# Nanobody variants against a halobacterial plasmid stabilization protein

The surface covered by this nanobody lay where strands meet helices in a plasmid stabilization system protein from Halobacteria. It offered accessible strand backbone and a patch of aromatic and small side chains, bordered by acidic residues.

Target sequence: MPSSDDWTWAFTSQAADQFENLDAHVQDRIVSKLDEVVGSEWRDPDDFLEPLTGGPFSKLRVGQYRLACVLDRESSVLEVHRIEHRSGAYTADD

Starting nanobody sequence: EVQLVESGGGLVQPGGSLTLSCAASGFISHGYAMAWYRQAPGKKRELVAGIFGRRWTNYMDSVKGRFTISRDNAKNSVYLQMNSLRAEDTAVYYCATNTGGLIGPYERELDLWGQGTLVTVSS

Predicted structure:
Amino acid sequence: MPSSDDWTWAFTSQAADQFENLDAHVQDRIVSKLDEVVGSEWRDPDDFLEPLTGGPFSKLRVGQYRLACVLDRESSVLEVHRIEHRSGAYTADD
Amino acid sequence: EVQLVESGGGLVQPGGSLTLSCAASGFISHGYAMAWYRQAPGKKRELVAGIFGRRWTNYMDSVKGRFTISRDNAKNSVYLQMNSLRAEDTAVYYCATNTGGLIGPYERELDLWGQGTLVTVSS
């Protein structure tokens, strides 16, 4: 593809702190999903994201978590800005 | 102002071991990710191992089980224990960290790099 050879992912310091507080298996799922998004030969990273109204972020779903992301196409970086539980307030999952 | 200094490279026989060390010469306030990259002649530089935060690690497939990355935050140092070395591990090894606003183990997120230390695996 013309402008983008390899995508990478990176965290802001807020997202890195949130990531550190998650259980190891959640951390593994998040990294696995990010690797899938940036490593997909068949899909643009934007195809995995859903724009959020009222702001510059898109969301990426990973299980019961949502990652607020920004795609920087000039640098080919998927920036993870926040990691939040899907409900916004923790809801015990049945 | 701050420099990363690698050490521990050298000539070793196949099957041997080396420990690479990388120390910062000053304070690194945002060194949340540290990584080792390597580059053999005529090849692209490639990620060998990364460590993110306290304990999350990632390794390239060909070194899993043979190499171990670790860090000592009190000394601002990162280490790469290399065991069962093979000829294809011959390369210049670089350590890197981030000092900017984005934190990740990928090359573009790592904005402070050492000068490299040569590892040669040969009989």

Numbering runs sequentially along each chain and follows no antibody scheme. At the start, the binder's CDR3 loop lay along the target's strands, while CDR1 and CDR2 mainly faced the helices. All structures and binding outcomes here were computed, and none was checked by experiment.

Round 1. Predicted binding after Y106W was worse than that of the starting design. In CDR3, Tyr106 had rested against the target's Thr8 and Trp9 and hydrogen-bonded to Asp35. Tryptophan is bulkier and lacks the hydroxyl, which may have mattered, but the variant could not be placed reliably on the target.

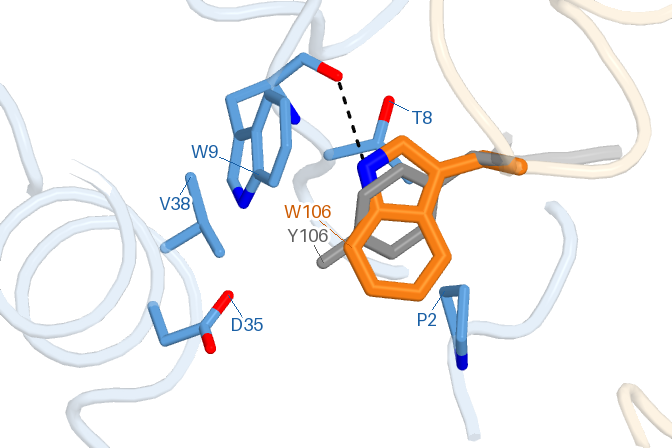
Y106W is shown near target Thr8, Trp9 and Asp35, with the old side chain gray, the new one orange and target residues blue. Only one of the repeated predictions is pictured each time, with dashes for its possible hydrogen bonds; the text follows the consensus of the predictions, so the two can differ.

Round 2. The I103V variant was predicted to bind about as well as the start and was not kept. This CDR3 residue retained its backbone hydrogen bond to the backbone of target Phe11, while its packing moved from Ser13 to Ala16. Both side chains are beta-branched, which probably suited strand-like pairing equally.

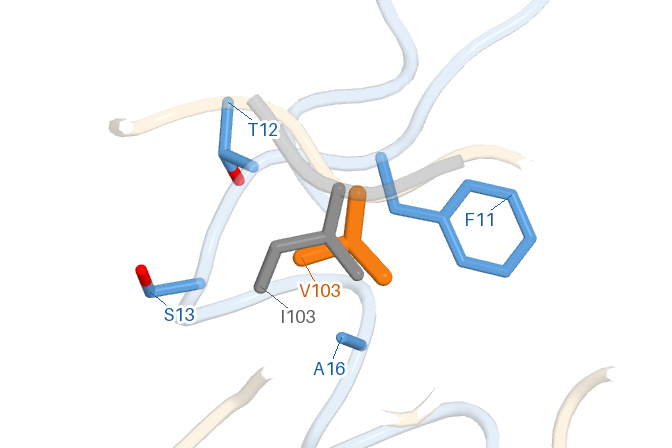
I103V is shown with target Phe11, Ser13 and Ala16.

Round 3. The binder carrying G31R outperformed the start in predicted binding. Gly31 in CDR1 had made no lasting contact, whereas arginine formed a salt bridge with Asp17 on a target helix. Binder Arg54 also gained packing against target Glu20, and binder Trp56 against target Trp9. Pairing a long, positive side chain with the acidic border plausibly explained the gain. This became the best design so far.

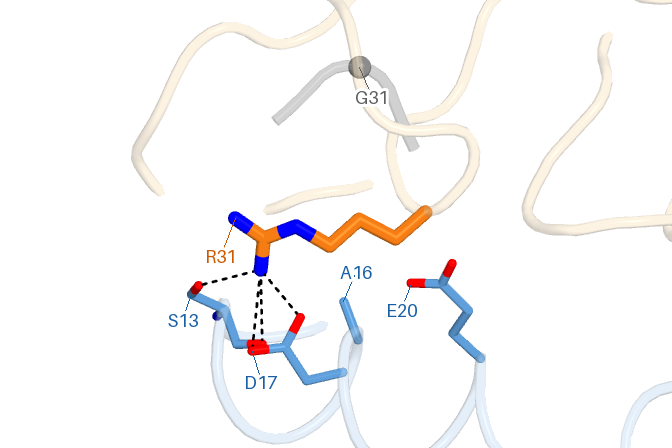
G31R is shown near target Asp17 and Glu20, with the old binder laid onto the new pose.

Round 4. If tested, Y106S was expected to come out behind the best design so far. In that design, binder Tyr106 lay against target Thr8 and Trp9, with its hydrogen bond now going to Trp9. Serine kept only the Thr8 contact, and binder Trp56 also lost touch with Trp9, suggesting that covering this aromatic residue mattered here.

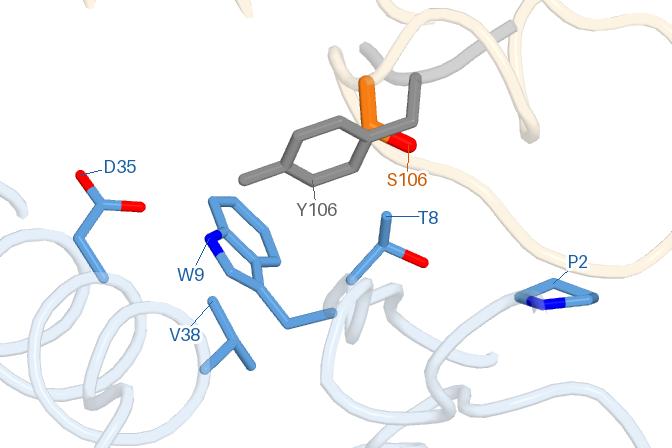
Y106S is shown with target Thr8, Trp9 and Asp35.

Round 5. Modelled binding after Y106G was worse than that of the best design so far. Glycine only grazed target Thr8 and gave up the tyrosine's contacts with target Trp9, while binder Arg54 lost its packing against target Glu20. Removing the side chain may also have loosened the loop.

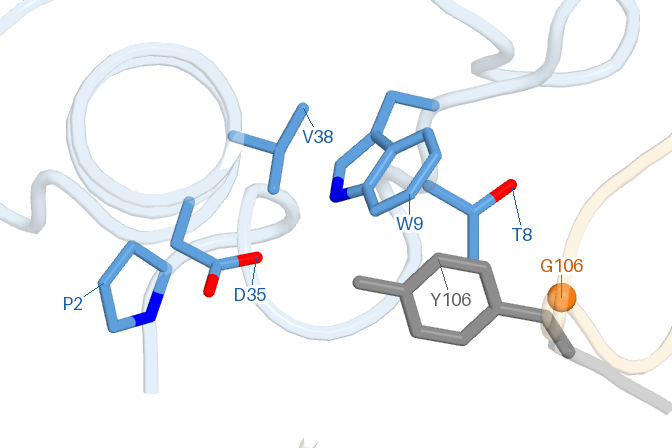
Y106G is shown with target Thr8, Trp9 and Asp35.

Round 6. The Y106R variant was predicted to bind far worse than the best design so far. No dependable arrangement of the complex emerged to show what became of the tyrosine's contacts with target Thr8 and Trp9. A long, charged side chain may have been hard to accommodate there.

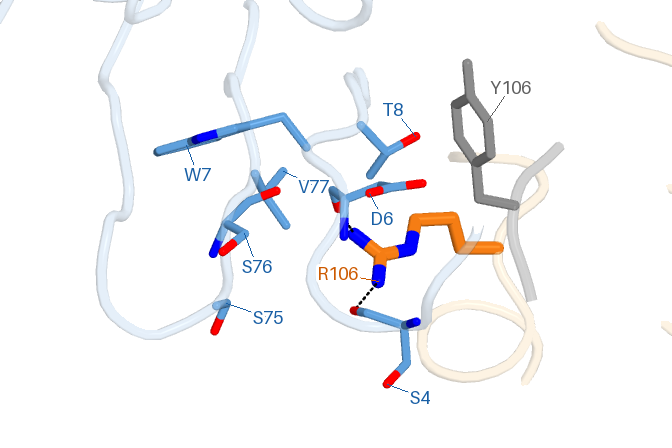
Y106R is shown with target Asp6, Trp7, Thr8 and Ser75.

Round 7. The binder carrying R108L greatly underperformed the best design so far in predicted binding. Arg108 in CDR3 had hydrogen-bonded to the backbone of target Ser75 and leaned on Val77. A leucine side chain cannot donate such a bond, a likely cause, although the variant's position on the target was uncertain.

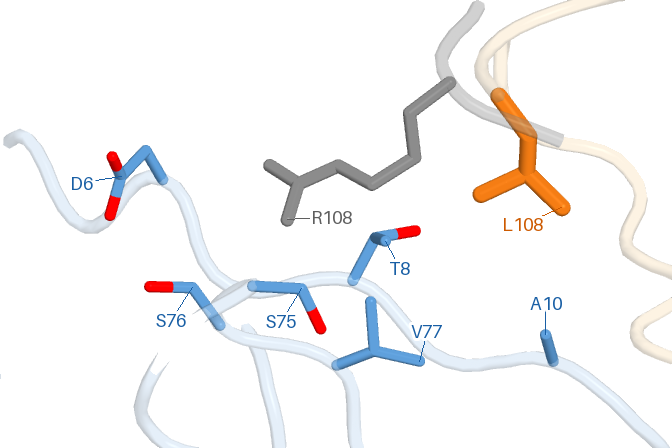
R108L is shown with target Ser75, Ser76 and Val77.

Round 8. N58W was expected to fall behind the best design so far. Neither asparagine nor tryptophan at this CDR2 position touched the target consistently, so the contacts did not explain the loss. G31R remained the only replacement carried forward.

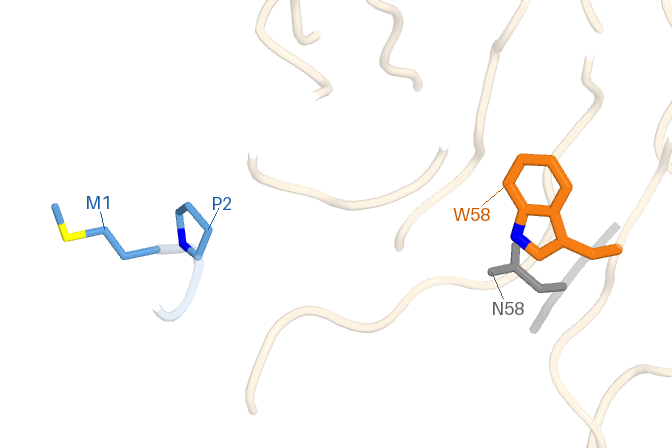
N58W is shown with target Met1 and Pro2.

Round 9. Predicted binding after E109V was far better than that of the best design so far. Glu109 in CDR3 had hydrogen-bonded to target Thr8 and sat against Ala10; valine kept only the Ala10 contact. Burying a carboxylate beside a methyl group is costly, so a small hydrophobic residue probably fitted better. Elsewhere, binder Trp56 traded target Trp9 for Gln27, and binder Tyr106 shifted its packing from target Thr8 to Asp35. Binder Arg108 picked up target Thr8, while binder Leu102 left target Thr12. G31R/E109V went forward.

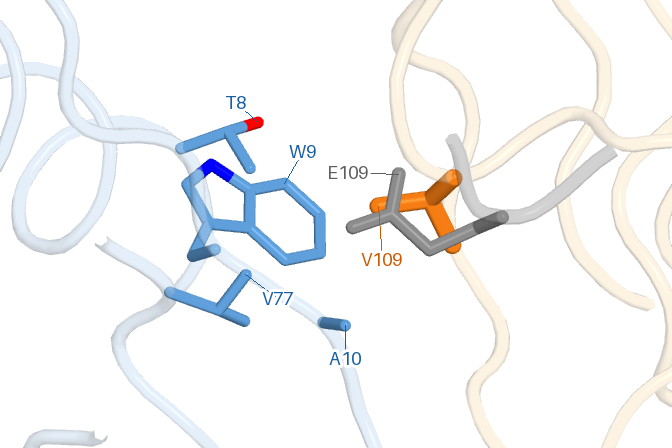
E109V is shown with target Thr8, Ala10 and Val77.

Round 10. The F52L variant was predicted to bind better than the best design so far. Phe52 in CDR2 had touched target Trp9, Phe11, Ala16 and Phe19. Leucine kept only Phe11 and Phe19, and binder Ile103 lost contact with target Ser13. These losses did not account for the gain, though a smaller, more flexible side chain may have nestled more easily against the rings. G31R/F52L/E109V became the best design so far.

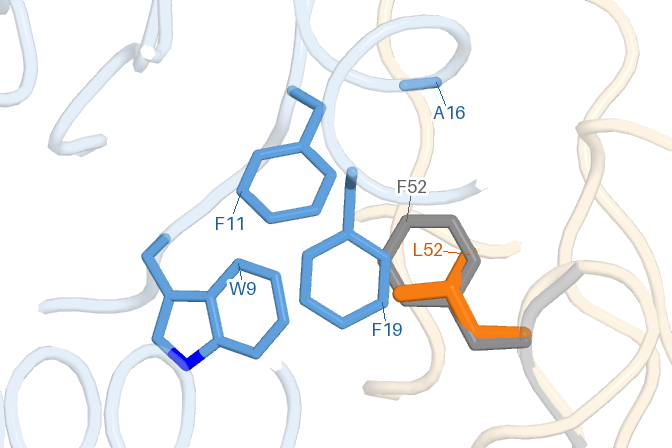
F52L is shown with target Trp9, Phe11, Ala16 and Phe19.

Round 11. The binder carrying I103P fell far short of the best design so far in predicted binding. Binder Ile103 had packed against target Phe11 and Ala16 and paired with the Phe11 backbone. Proline lacks an amide hydrogen and restricts the chain, so it probably disrupted the pairing that valine had preserved. No trustworthy structure was available to confirm this.

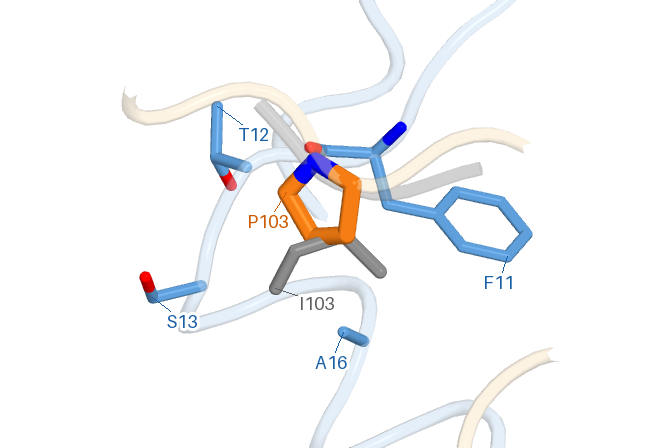
I103P is shown with target Phe11, Thr12 and Ala16.

Round 12. If tested, R108K was expected to come out level with the best design so far. Like the arginine in that design, lysine hydrogen-bonded to the backbone of target Asp6, Ser75 and Ser76 and rested on Thr8. Set beside the leucine result, this suggested a need for a long, positively charged donor. Arginine was retained.

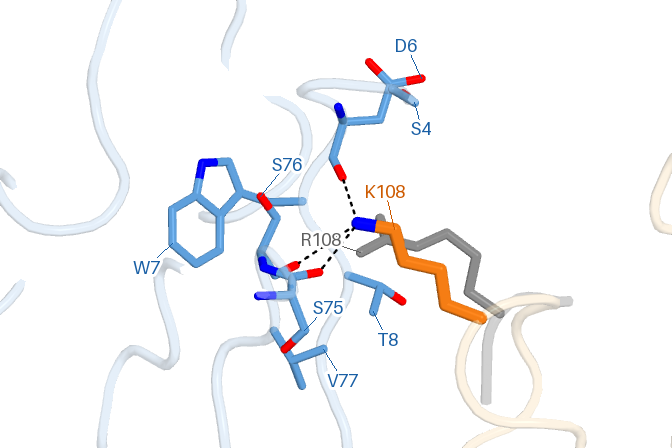
R108K is shown with target Asp6, Thr8, Ser75 and Ser76.

Round 13. Computed binding after L102F was on par with that of the best design so far. Leu102 in CDR3 had covered target Ala10 and Glu79, and phenylalanine added Thr12. The extra contact brought no evident benefit, perhaps because leucine already covered enough of the strand surface, and leucine stayed.

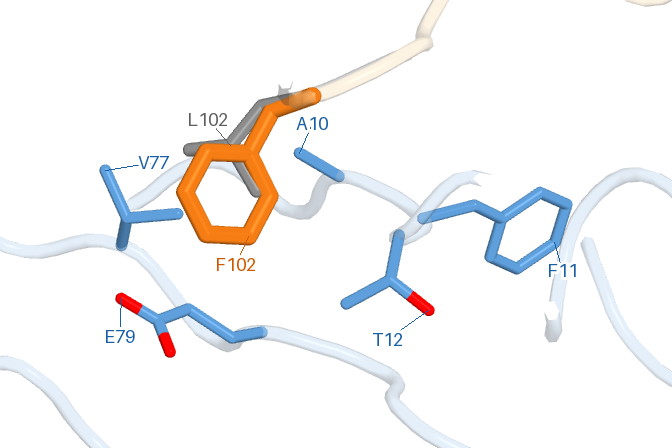
L102F is shown with target Ala10, Thr12 and Glu79.

Round 14. The Y106S variant, now built on G31R/F52L/E109V, was predicted to bind about as well as that design. Tyrosine had packed against target Trp9 and Asp35 and hydrogen-bonded to Asp35; serine instead touched and hydrogen-bonded to target Thr8. That bond, absent in round 4, may have compensated, or the intervening F52L/E109V pair may have made the tyrosine less necessary. Serine was not adopted.

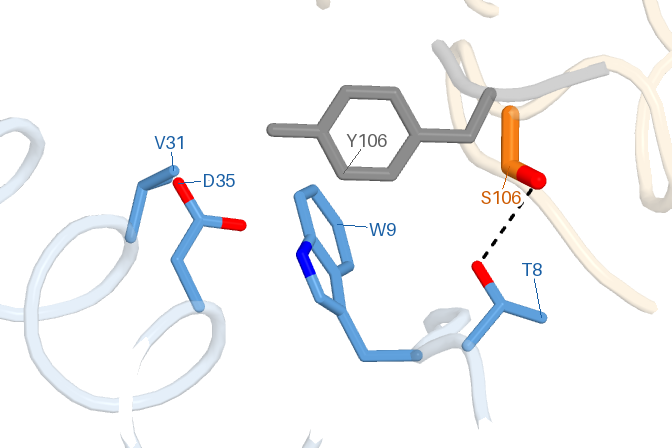
Y106S is shown with target Thr8, Trp9, Val31 and Asp35.

Round 15. The binder carrying Y106Q matched the best design so far in predicted binding. Glutamine gave up target Asp35 but stayed against Trp9 and hydrogen-bonded to its backbone. Binder Arg31 and Ile103 gained contacts with target Ser13, while Arg31 left target Ala16 and binder Arg55 lost its bond to the backbone of target Leu22. These exchanges apparently balanced out, and tyrosine was kept.

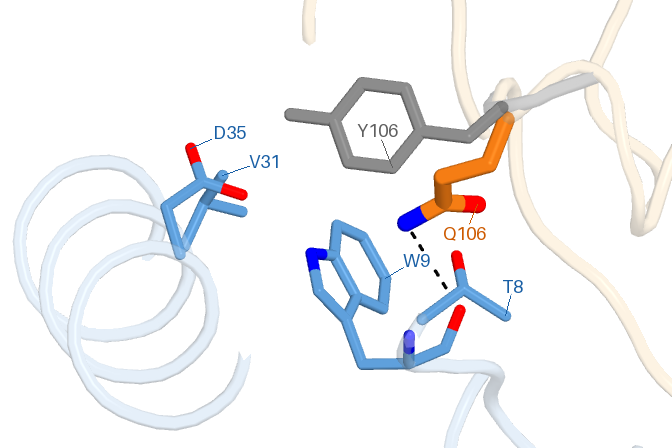
Y106Q is shown with target Thr8, Trp9 and Asp35.

Round 16. W56R was expected to come out far behind the best design so far. Trp56 in CDR2 had spread across Phe19, Gln27 and Val31 on the target's helices. Arginine kept Val31 and formed a salt bridge with target Asp28, while binder Tyr106 lost its packing against target Asp35. The new charge pair apparently could not make up for a broad ring covering a largely nonpolar patch.

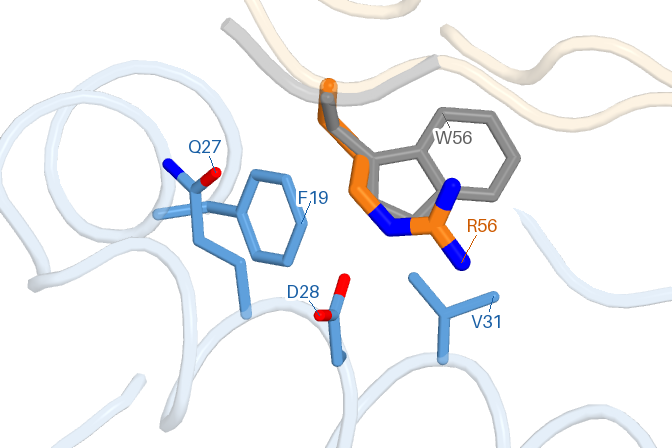
W56R is shown with target Phe19, Gln27, Asp28 and Val31.

The best design overall was G31R/F52L/E109V, which had a confidently modelled interface and was predicted to bind far better than the start.

Final nanobody sequence: EVQLVESGGGLVQPGGSLTLSCAASGFISHRYAMAWYRQAPGKKRELVAGILGRRWTNYMDSVKGRFTISRDNAKNSVYLQMNSLRAEDTAVYYCATNTGGLIGPYERVLDLWGQGTLVTVSS

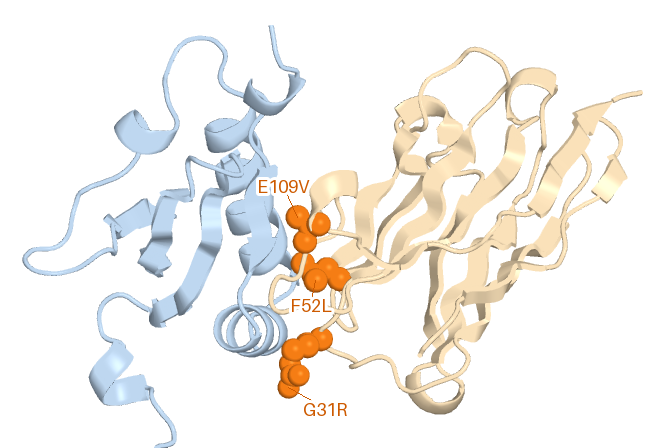
The whole final complex is shown with the target pale blue, the binder pale orange and the G31R/F52L/E109V side chains as orange spheres.

The predictions favored a binder with a hydrophobic center and positive side chains around it. Along the target's strands, that meant isoleucine or valine at binder position 103 to pair with the Phe11 backbone, valine at 109 over Ala10, and leucine or phenylalanine at 102. Arginine or lysine at binder position 108 supplied hydrogen bonds to the target backbone around Ser75. Toward the helices, they favored binder Leu52 against target Phe11 and Phe19, binder Trp56 across target Phe19 and Val31, and binder Arg31 beside target Asp17. Binder Arg54 and Arg55 also engaged target Glu20 but were never varied.

Binder position 106 depended on its context. Nothing surpassed tyrosine, and serine and glutamine matched it in the final background, whereas serine, glycine, tryptophan and especially arginine fell behind in earlier ones. The predictions also argued against proline at binder position 103, leucine at 108, glutamate at 109, tryptophan at 58, and trading the ring at 56 for arginine, even when that added a salt bridge.